A minibinder for the helix and strand face of a DUF695 protein

The surface covered by this binder is built from a helix and the neighboring strands of a DUF695 domain-containing protein from Gammaproteobacteria. It mixes hydrophobic side chains with several glutamates. The structures described here are predictions, and every statement about binding is drawn from them without experimental measurement.

Target sequence: MTTTPEADIHFTATGEEDGKTLLFRSLRKIPEGSNPADYPYLVTIFWPYVAVDDGGMPDADTNEDQIEFEEAISHLDSKGTGHLMLVVTGNGSKEWNWYVADVNSWMEQLNTALSERAEFPIEIENCQQPDWSLYHDFISGVEGINQPIS

Starting binder, 64 residues: LDENMTIYLEIEPARPDDPGFPWWDVIAYVEVDGKEYELELFVLNPDVEYVREIVRYVIRQRQR

Co-folded model of the target and the binder:
Amino acid sequence: MTTTPEADIHFTATGEEDGKTLLFRSLRKIPEGSNPADYPYLVTIFWPYVAVDDGGMPDADTNEDQIEFEEAISHLDSKGTGHLMLVVTGNGSKEWNWYVADVNSWMEQLNTALSERAEFPIEIENCQQPDWSLYHDFISGVEGINQPIS
Amino acid sequence: LDENMTIYLEIEPARPDDPGFPWWDVIAYVEVDGKEYELELFVLNPDVEYVREIVRYVIRQRQR
């Protein structure tokens, strides 16, 4: 179990899509001691919601439910299982992007974590992405303001 | 054109013998602008039109 302070490894950023703000939460770097090749599956959890007019953000009740969901599955963020690397909120959807070691095992643990709770309105997509390109492309976009990564 | 998407769906229970695992496994074959995608999703709601909306959303994200 890791209790690493979130301020040391997490950051937030903003972007724009179709004139609406996107909020990003991500890690500054790959978790210490982890190799992306050991987590070759990208699992994206989508939570569509009814956005506040023109803002594209969830209302307070939806946000509280999303926090409860995150907390319920936060223990899956561990060495050997998976890493939550990028969270995107805006334009009527919230997305949690996980890199996991094994999709079936991760889904079993996810289902167990959620089994005694009210059903959350999530959909899950998975694909192979051993190069972690979604995460790296996001980081390159953020760091393009400061120092581009070759 | 982004709206010119062909989507084929295969939807089945992910674990048909396990009622404690209510997820449906979706394989989506998508063609748009000469590019082909194959997606795998897990969904709790297997409604075809709903799943098509999710697939369109996922493809839009990959085209950005």

A binder loop carrying Arg15, Phe21 and Trp23 lies against the target helix around Met107. The binder's third strand pairs with the target backbone at Ile124 and Asn126, and its helix crosses the target's Phe46, Glu123 and Glu125. Each mutant is compared with the reference, the best design so far.

The first mutant changes glycine 20 to lysine and isoleucine 54 to valine, and it is favored by the calculation. Loop position 20 keeps its backbone hydrogen bond to the target's Asn111, and the smaller Val54 still meets the target's Glu123. Contacts shift elsewhere, with the binder's Tyr57 reaching the target's Pro48 and losing a hydrogen bond to Glu95, but none clearly explains the gain. Both replacements enter the reference.

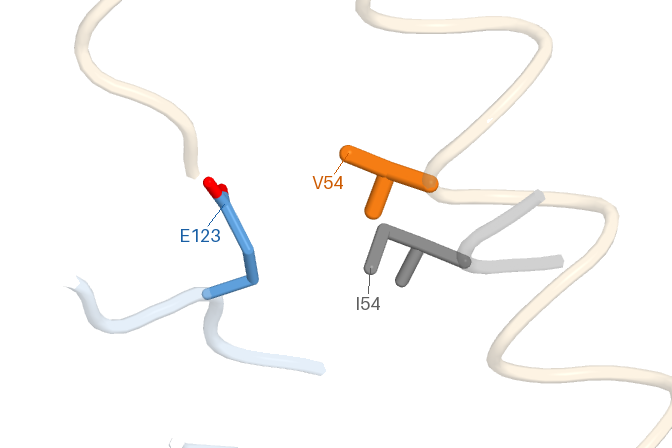
Isoleucine 54 to valine beside the target's Glu123, with the old side chain gray, the new one orange and target residues blue. Throughout, dashed lines are the polar contacts of just the one model drawn; a bond that most other predictions lack is treated as absent in the text.

Changing proline 22 to glutamate and glutamine 61 to tyrosine leaves the ranking about level. Loop position 22 had only grazed the target. On the binder helix, Tyr61 gives up the glutamine's contact with the target's Phe46 for a backbone hydrogen bond with Asn91 and contact with Ser93, apparently an even trade. The reference stands.

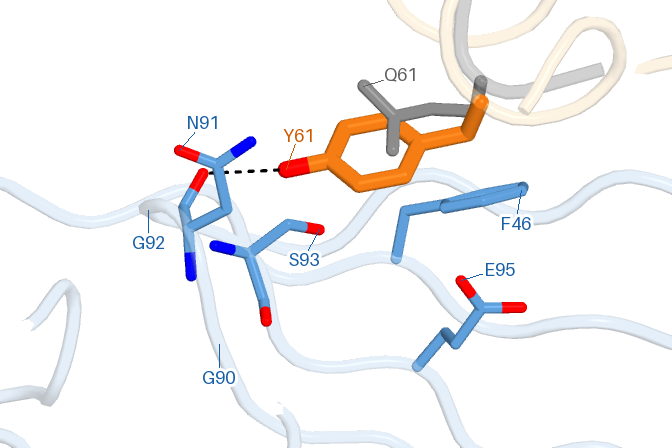
Glutamine 61 to tyrosine, with the target's Phe46, Asn91, Ser93 and Glu95.

A mutant with arginine 15 to asparagine and phenylalanine 21 to tyrosine scores far below the reference. In the reference, Arg15 forms a salt bridge with the target's Glu108, and Phe21 rests against Met107 and Asn111. Asparagine removes the charge and tyrosine adds a polar hydroxyl, but the mutant cannot be placed reliably, so either could be responsible.

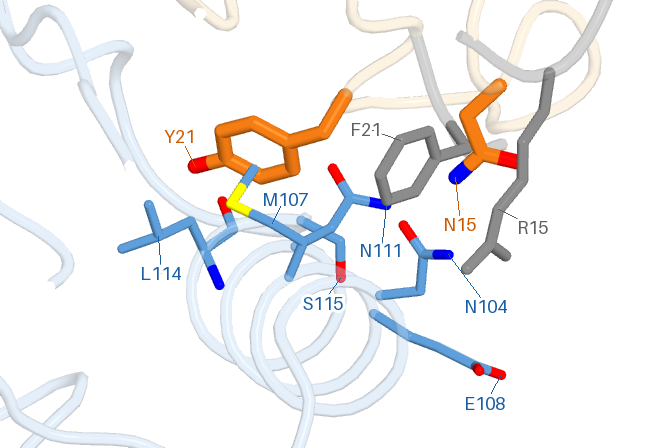
Arginine 15 to asparagine and phenylalanine 21 to tyrosine, overlaid on the earlier pose near the target's Met107, Glu108 and Asn111.

Arginine 15 to glutamine, combined with leucine 39 to aspartate, is expected to reduce affinity greatly. The binder adopts a different pose, in which Gln15 bonds to the backbone of the target's Gly144 and the Glu108 salt bridge is gone. Leu39 had hardly reached the target's Glu125, but an aspartate there could repel that glutamate or destabilize the binder's strand.

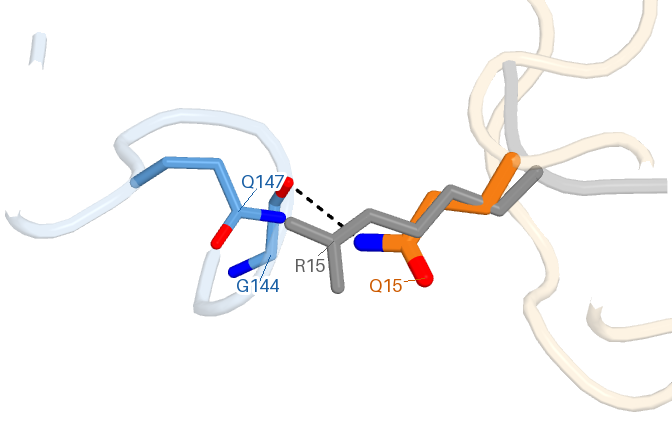
Arginine 15 to glutamine near the target's Gly144 and Gln147, with the old binder overlaid on the new pose.

Replacing phenylalanine 21 with glutamine and phenylalanine 42 with tyrosine is strongly disfavored by the calculation. No dependable complex emerges. Both rings had contacted the target's Met107, and Phe42, on the paired strand, also met Val103 and Ile124. Adding polar groups at two places on this hydrophobic patch may be too costly.

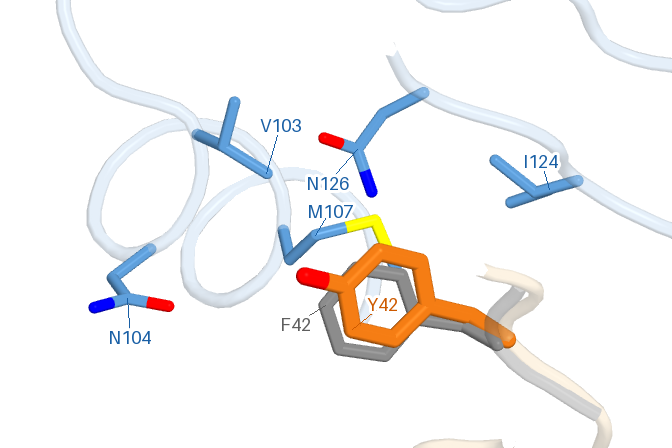
Phenylalanine 42 to tyrosine, with the target's Val103, Met107 and Ile124.

With leucine 44 to aspartate and arginine 64 to leucine, the design ranks far worse. Leu44 had lain against the target's Glu119, where aspartate would bring like charges together, and the terminal Arg64 had formed a salt bridge with Glu17. Either change could explain why the binder moves to another pose, with Asp44 bonded to the target's Thr14.

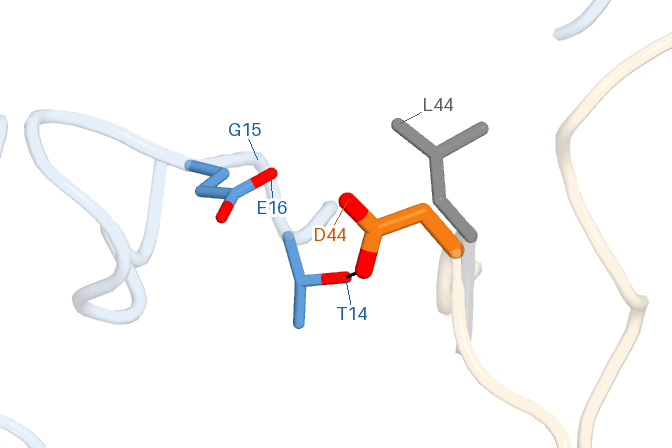
Leucine 44 to aspartate near the target's Thr14, Gly15 and Glu16, with the old binder overlaid on the new pose.

The next mutant, tryptophan 23 to tyrosine with valine 54 to asparagine, scores far below the reference. Trp23 spans the target's Met107, Leu110, Ile122 and Ile124 and hydrogen bonds to Asn111. The smaller tyrosine loses Leu110, Ile122 and that bond. Asn54 gains a hydrogen bond to the target's Glu123, so the lost coverage is the likelier cause, although asparagine also suits a helix poorly.

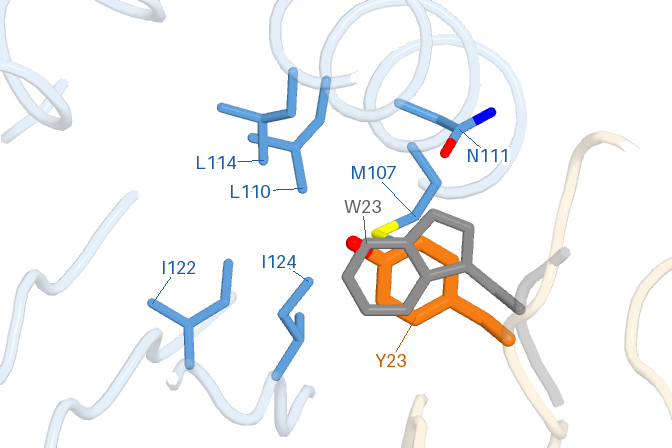
Tryptophan 23 to tyrosine, with the target's Met107, Leu110, Asn111, Ile122 and Ile124.

Arginine 15 to lysine together with phenylalanine 42 to asparagine makes little difference to predicted affinity. Lysine preserves the salt bridge with the target's Glu108. Asn42 loses the target's Val103 but keeps contact with Met107 and the backbone pairing with Ile124, and it adds a hydrogen bond to Asn126 that may compensate. Position 42 therefore need not be aromatic. The reference is unchanged.

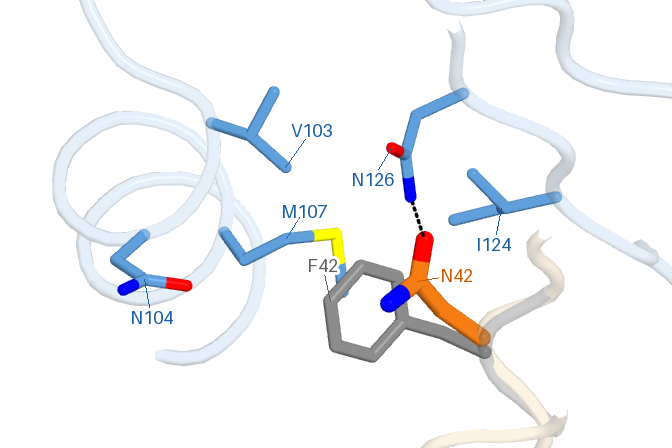
Phenylalanine 42 to asparagine, with the target's Val103, Met107, Ile124 and Asn126.

Changing leucine 39 to methionine and tyrosine 57 to arginine is expected to enhance affinity. Met39, like the leucine, only brushes the target's Glu125. On the binder helix, Arg57 gives up the tyrosine's contacts with the target's Phe46 and Ser93, keeps Pro48 and forms a salt bridge with Glu123. A positive charge suits this acidic strand and plausibly accounts for the gain, though it is not tested alone. This mutant becomes the reference.

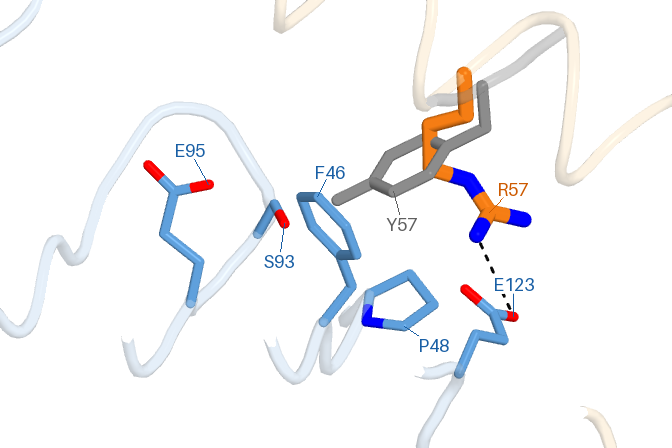
Tyrosine 57 to arginine, with the target's Phe46, Pro48, Ser93 and Glu123.

A mutant carrying proline 16 to valine and phenylalanine 21 to tyrosine ranks worse. Val16 touches the target's Glu108, where proline had no lasting contact, and Tyr21 leaves Met107 and Asn111 for Leu114 and Glu119. The binder's Arg15 loses its salt bridge and Lys20 its bond to Asn111. The loop seems to have slipped, whether from the added hydroxyl or the loss of proline's rigidity.

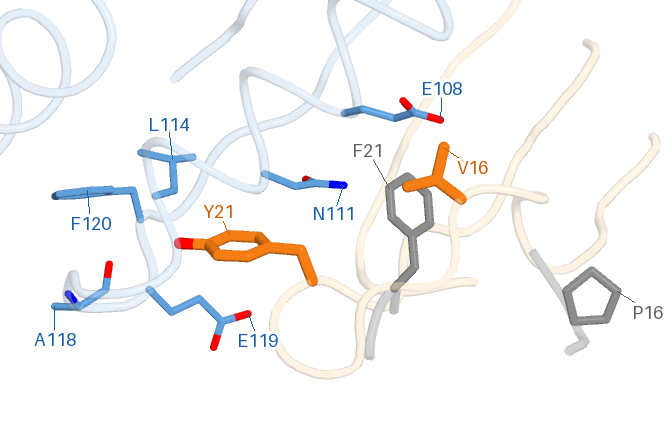
Proline 16 to valine and phenylalanine 21 to tyrosine near the target's Glu108, Leu114 and Glu119, with the old binder overlaid on the new pose.

Phenylalanine 21 to valine, paired with arginine 62 to asparagine, is heavily disfavored by the calculation, and the binder's position becomes uncertain. Valine is probably too short to cover the target's Met107 and Asn111 as the ring did. Asparagine, meanwhile, cannot reproduce the salt bridge from the binder helix to the target's Glu125.

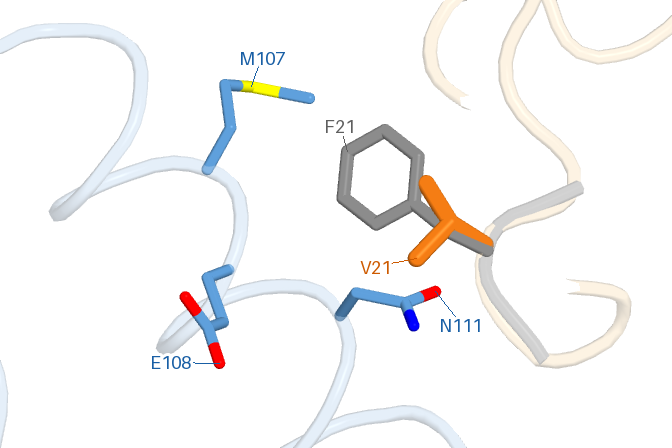
Phenylalanine 21 to valine, overlaid on the earlier pose beside the target's Met107, Glu108 and Asn111.

The mutant with aspartate 18 to asparagine and glutamate 40 to aspartate scores about the same as the reference and is not retained. Position 18 makes no persistent target contact in either form. The shorter Asp40 loses some contact with the target's Asn126 but keeps the backbone pairing, which appears to be what matters there.

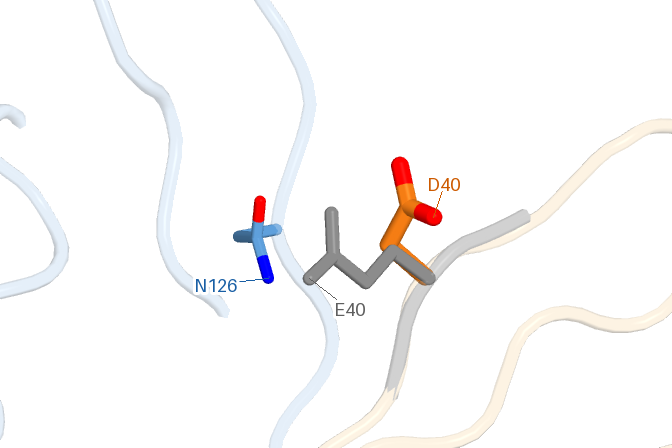
Glutamate 40 to aspartate beside the target's Asn126.

Changing arginine 15 to phenylalanine and phenylalanine 42 to methionine gives a far worse ranking. Phe15 abandons the target's Glu108 and Asn104 for Met107, which the binder's Phe21 no longer reaches. Met42 retains its backbone pairing but loses side-chain contact with the target's Val103 and Ile124. Since asparagine at 42 was tolerated alongside Lys15, the missing positive charge is the stronger suspect.

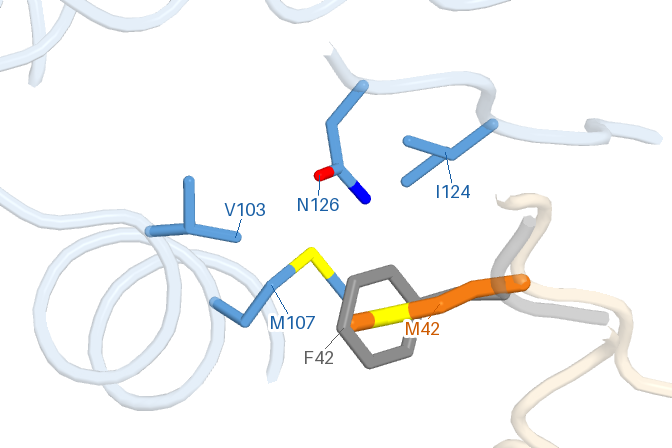
Phenylalanine 42 to methionine, with the target's Val103, Met107, Ile124 and Asn126.

Glutamate 40 to aspartate, now with glutamine 61 to alanine, scores above the reference. Asp40 keeps its pairing with the target's Asn126 and gains another backbone hydrogen bond to it. Ala61 loses a bond to the target's Ser93 but still touches Phe46, while the binder's Arg57 now reaches Phe46 and Val58 reaches Glu125. The small, helix-favoring alanine may let the helix settle closer. Asp40 brought no gain in its earlier pairing, which points toward Ala61 without proving it. Both are carried forward.

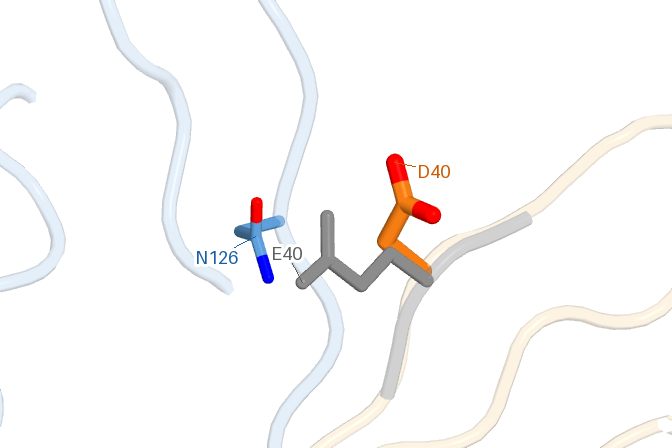
Glutamate 40 to aspartate, with the target's Asn126.

Proline 22 to alanine with arginine 64 to tyrosine is expected to reduce affinity. Position 22 remains at the margin of the target's Asn111. Arg64 had formed salt bridges with the target's Glu17 and Glu95 and leaned against Leu22, whereas tyrosine holds no stable contact. Losing this anchor at the binder's end probably explains the decline.

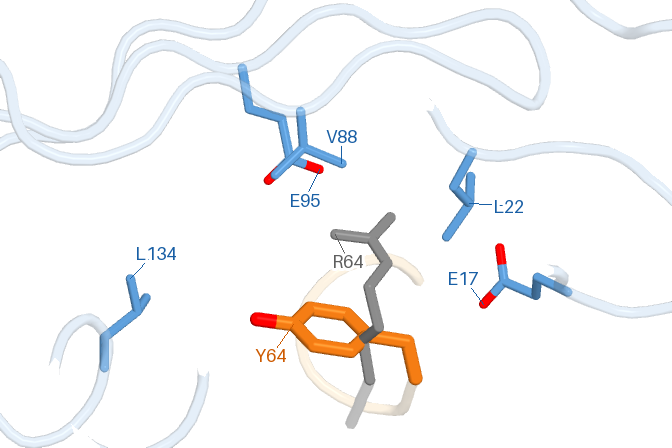
Arginine 64 to tyrosine, with the target's Glu17, Leu22 and Glu95.

Replacing proline 16 with valine and aspartate 18 with asparagine ranks worse. Neither original residue had a lasting target contact, but Asn18 now meets the target's Asn111. The binder's Arg15 loses Glu108, Lys20 loses its bond to Asn111, and Phe21 moves from Met107 toward Leu114. Both mutants containing Val16 show such a shift, suggesting that proline holds the loop in shape.

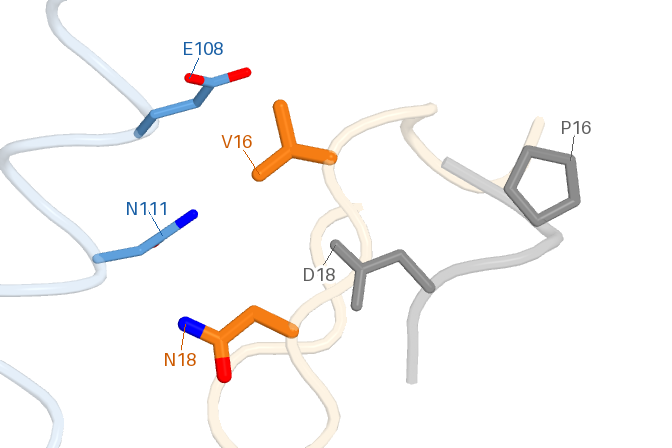
Proline 16 to valine and aspartate 18 to asparagine near the target's Glu108 and Asn111, with the old binder overlaid on the new pose.

The best design carries Lys20, Met39, Asp40, Val54, Arg57 and Ala61. It ranks far better than the starting binder, and its interface is predicted with confidence.

Final binder: LDENMTIYLEIEPARPDDPKFPWWDVIAYVEVDGKEYEMDLFVLNPDVEYVREVVRRVIRARQR

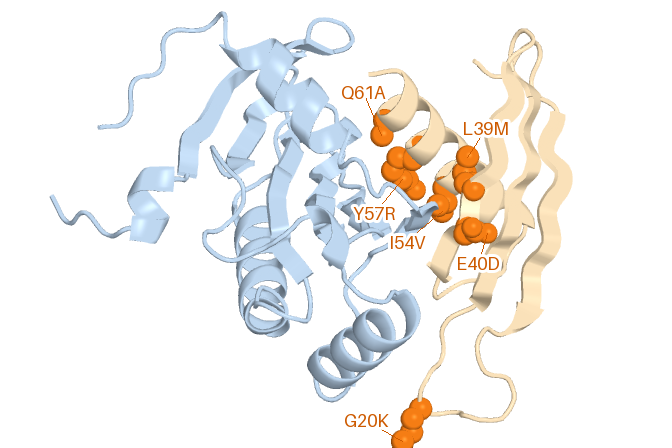
The final complex, with the target pale blue, the binder pale orange and the side chains that differ from the start as orange spheres.

Because the replacements came in pairs, the preferences of single positions remain inferences. Against the target helix, the predictions favor a positive charge at binder position 15 for Glu108, phenylalanine at 21 over Met107, tryptophan at 23 reaching Ile122 and Ile124, and proline at 16 to support the loop. Binder positions 40 and 42 should keep their backbone pairing with the target's Asn126 and Ile124, with aspartate or glutamate at 40 and phenylalanine, or possibly asparagine, at 42. Toward the binder's end, the predictions favor arginines at 57, 62 and 64 facing the target's Glu123, Glu125, Glu17 and Glu95, with small side chains at 54 and 61. They argue against removing these charges, shrinking or adding polarity to the loop's aromatic rings, and placing aspartate at 39 or 44 beside the target's glutamates.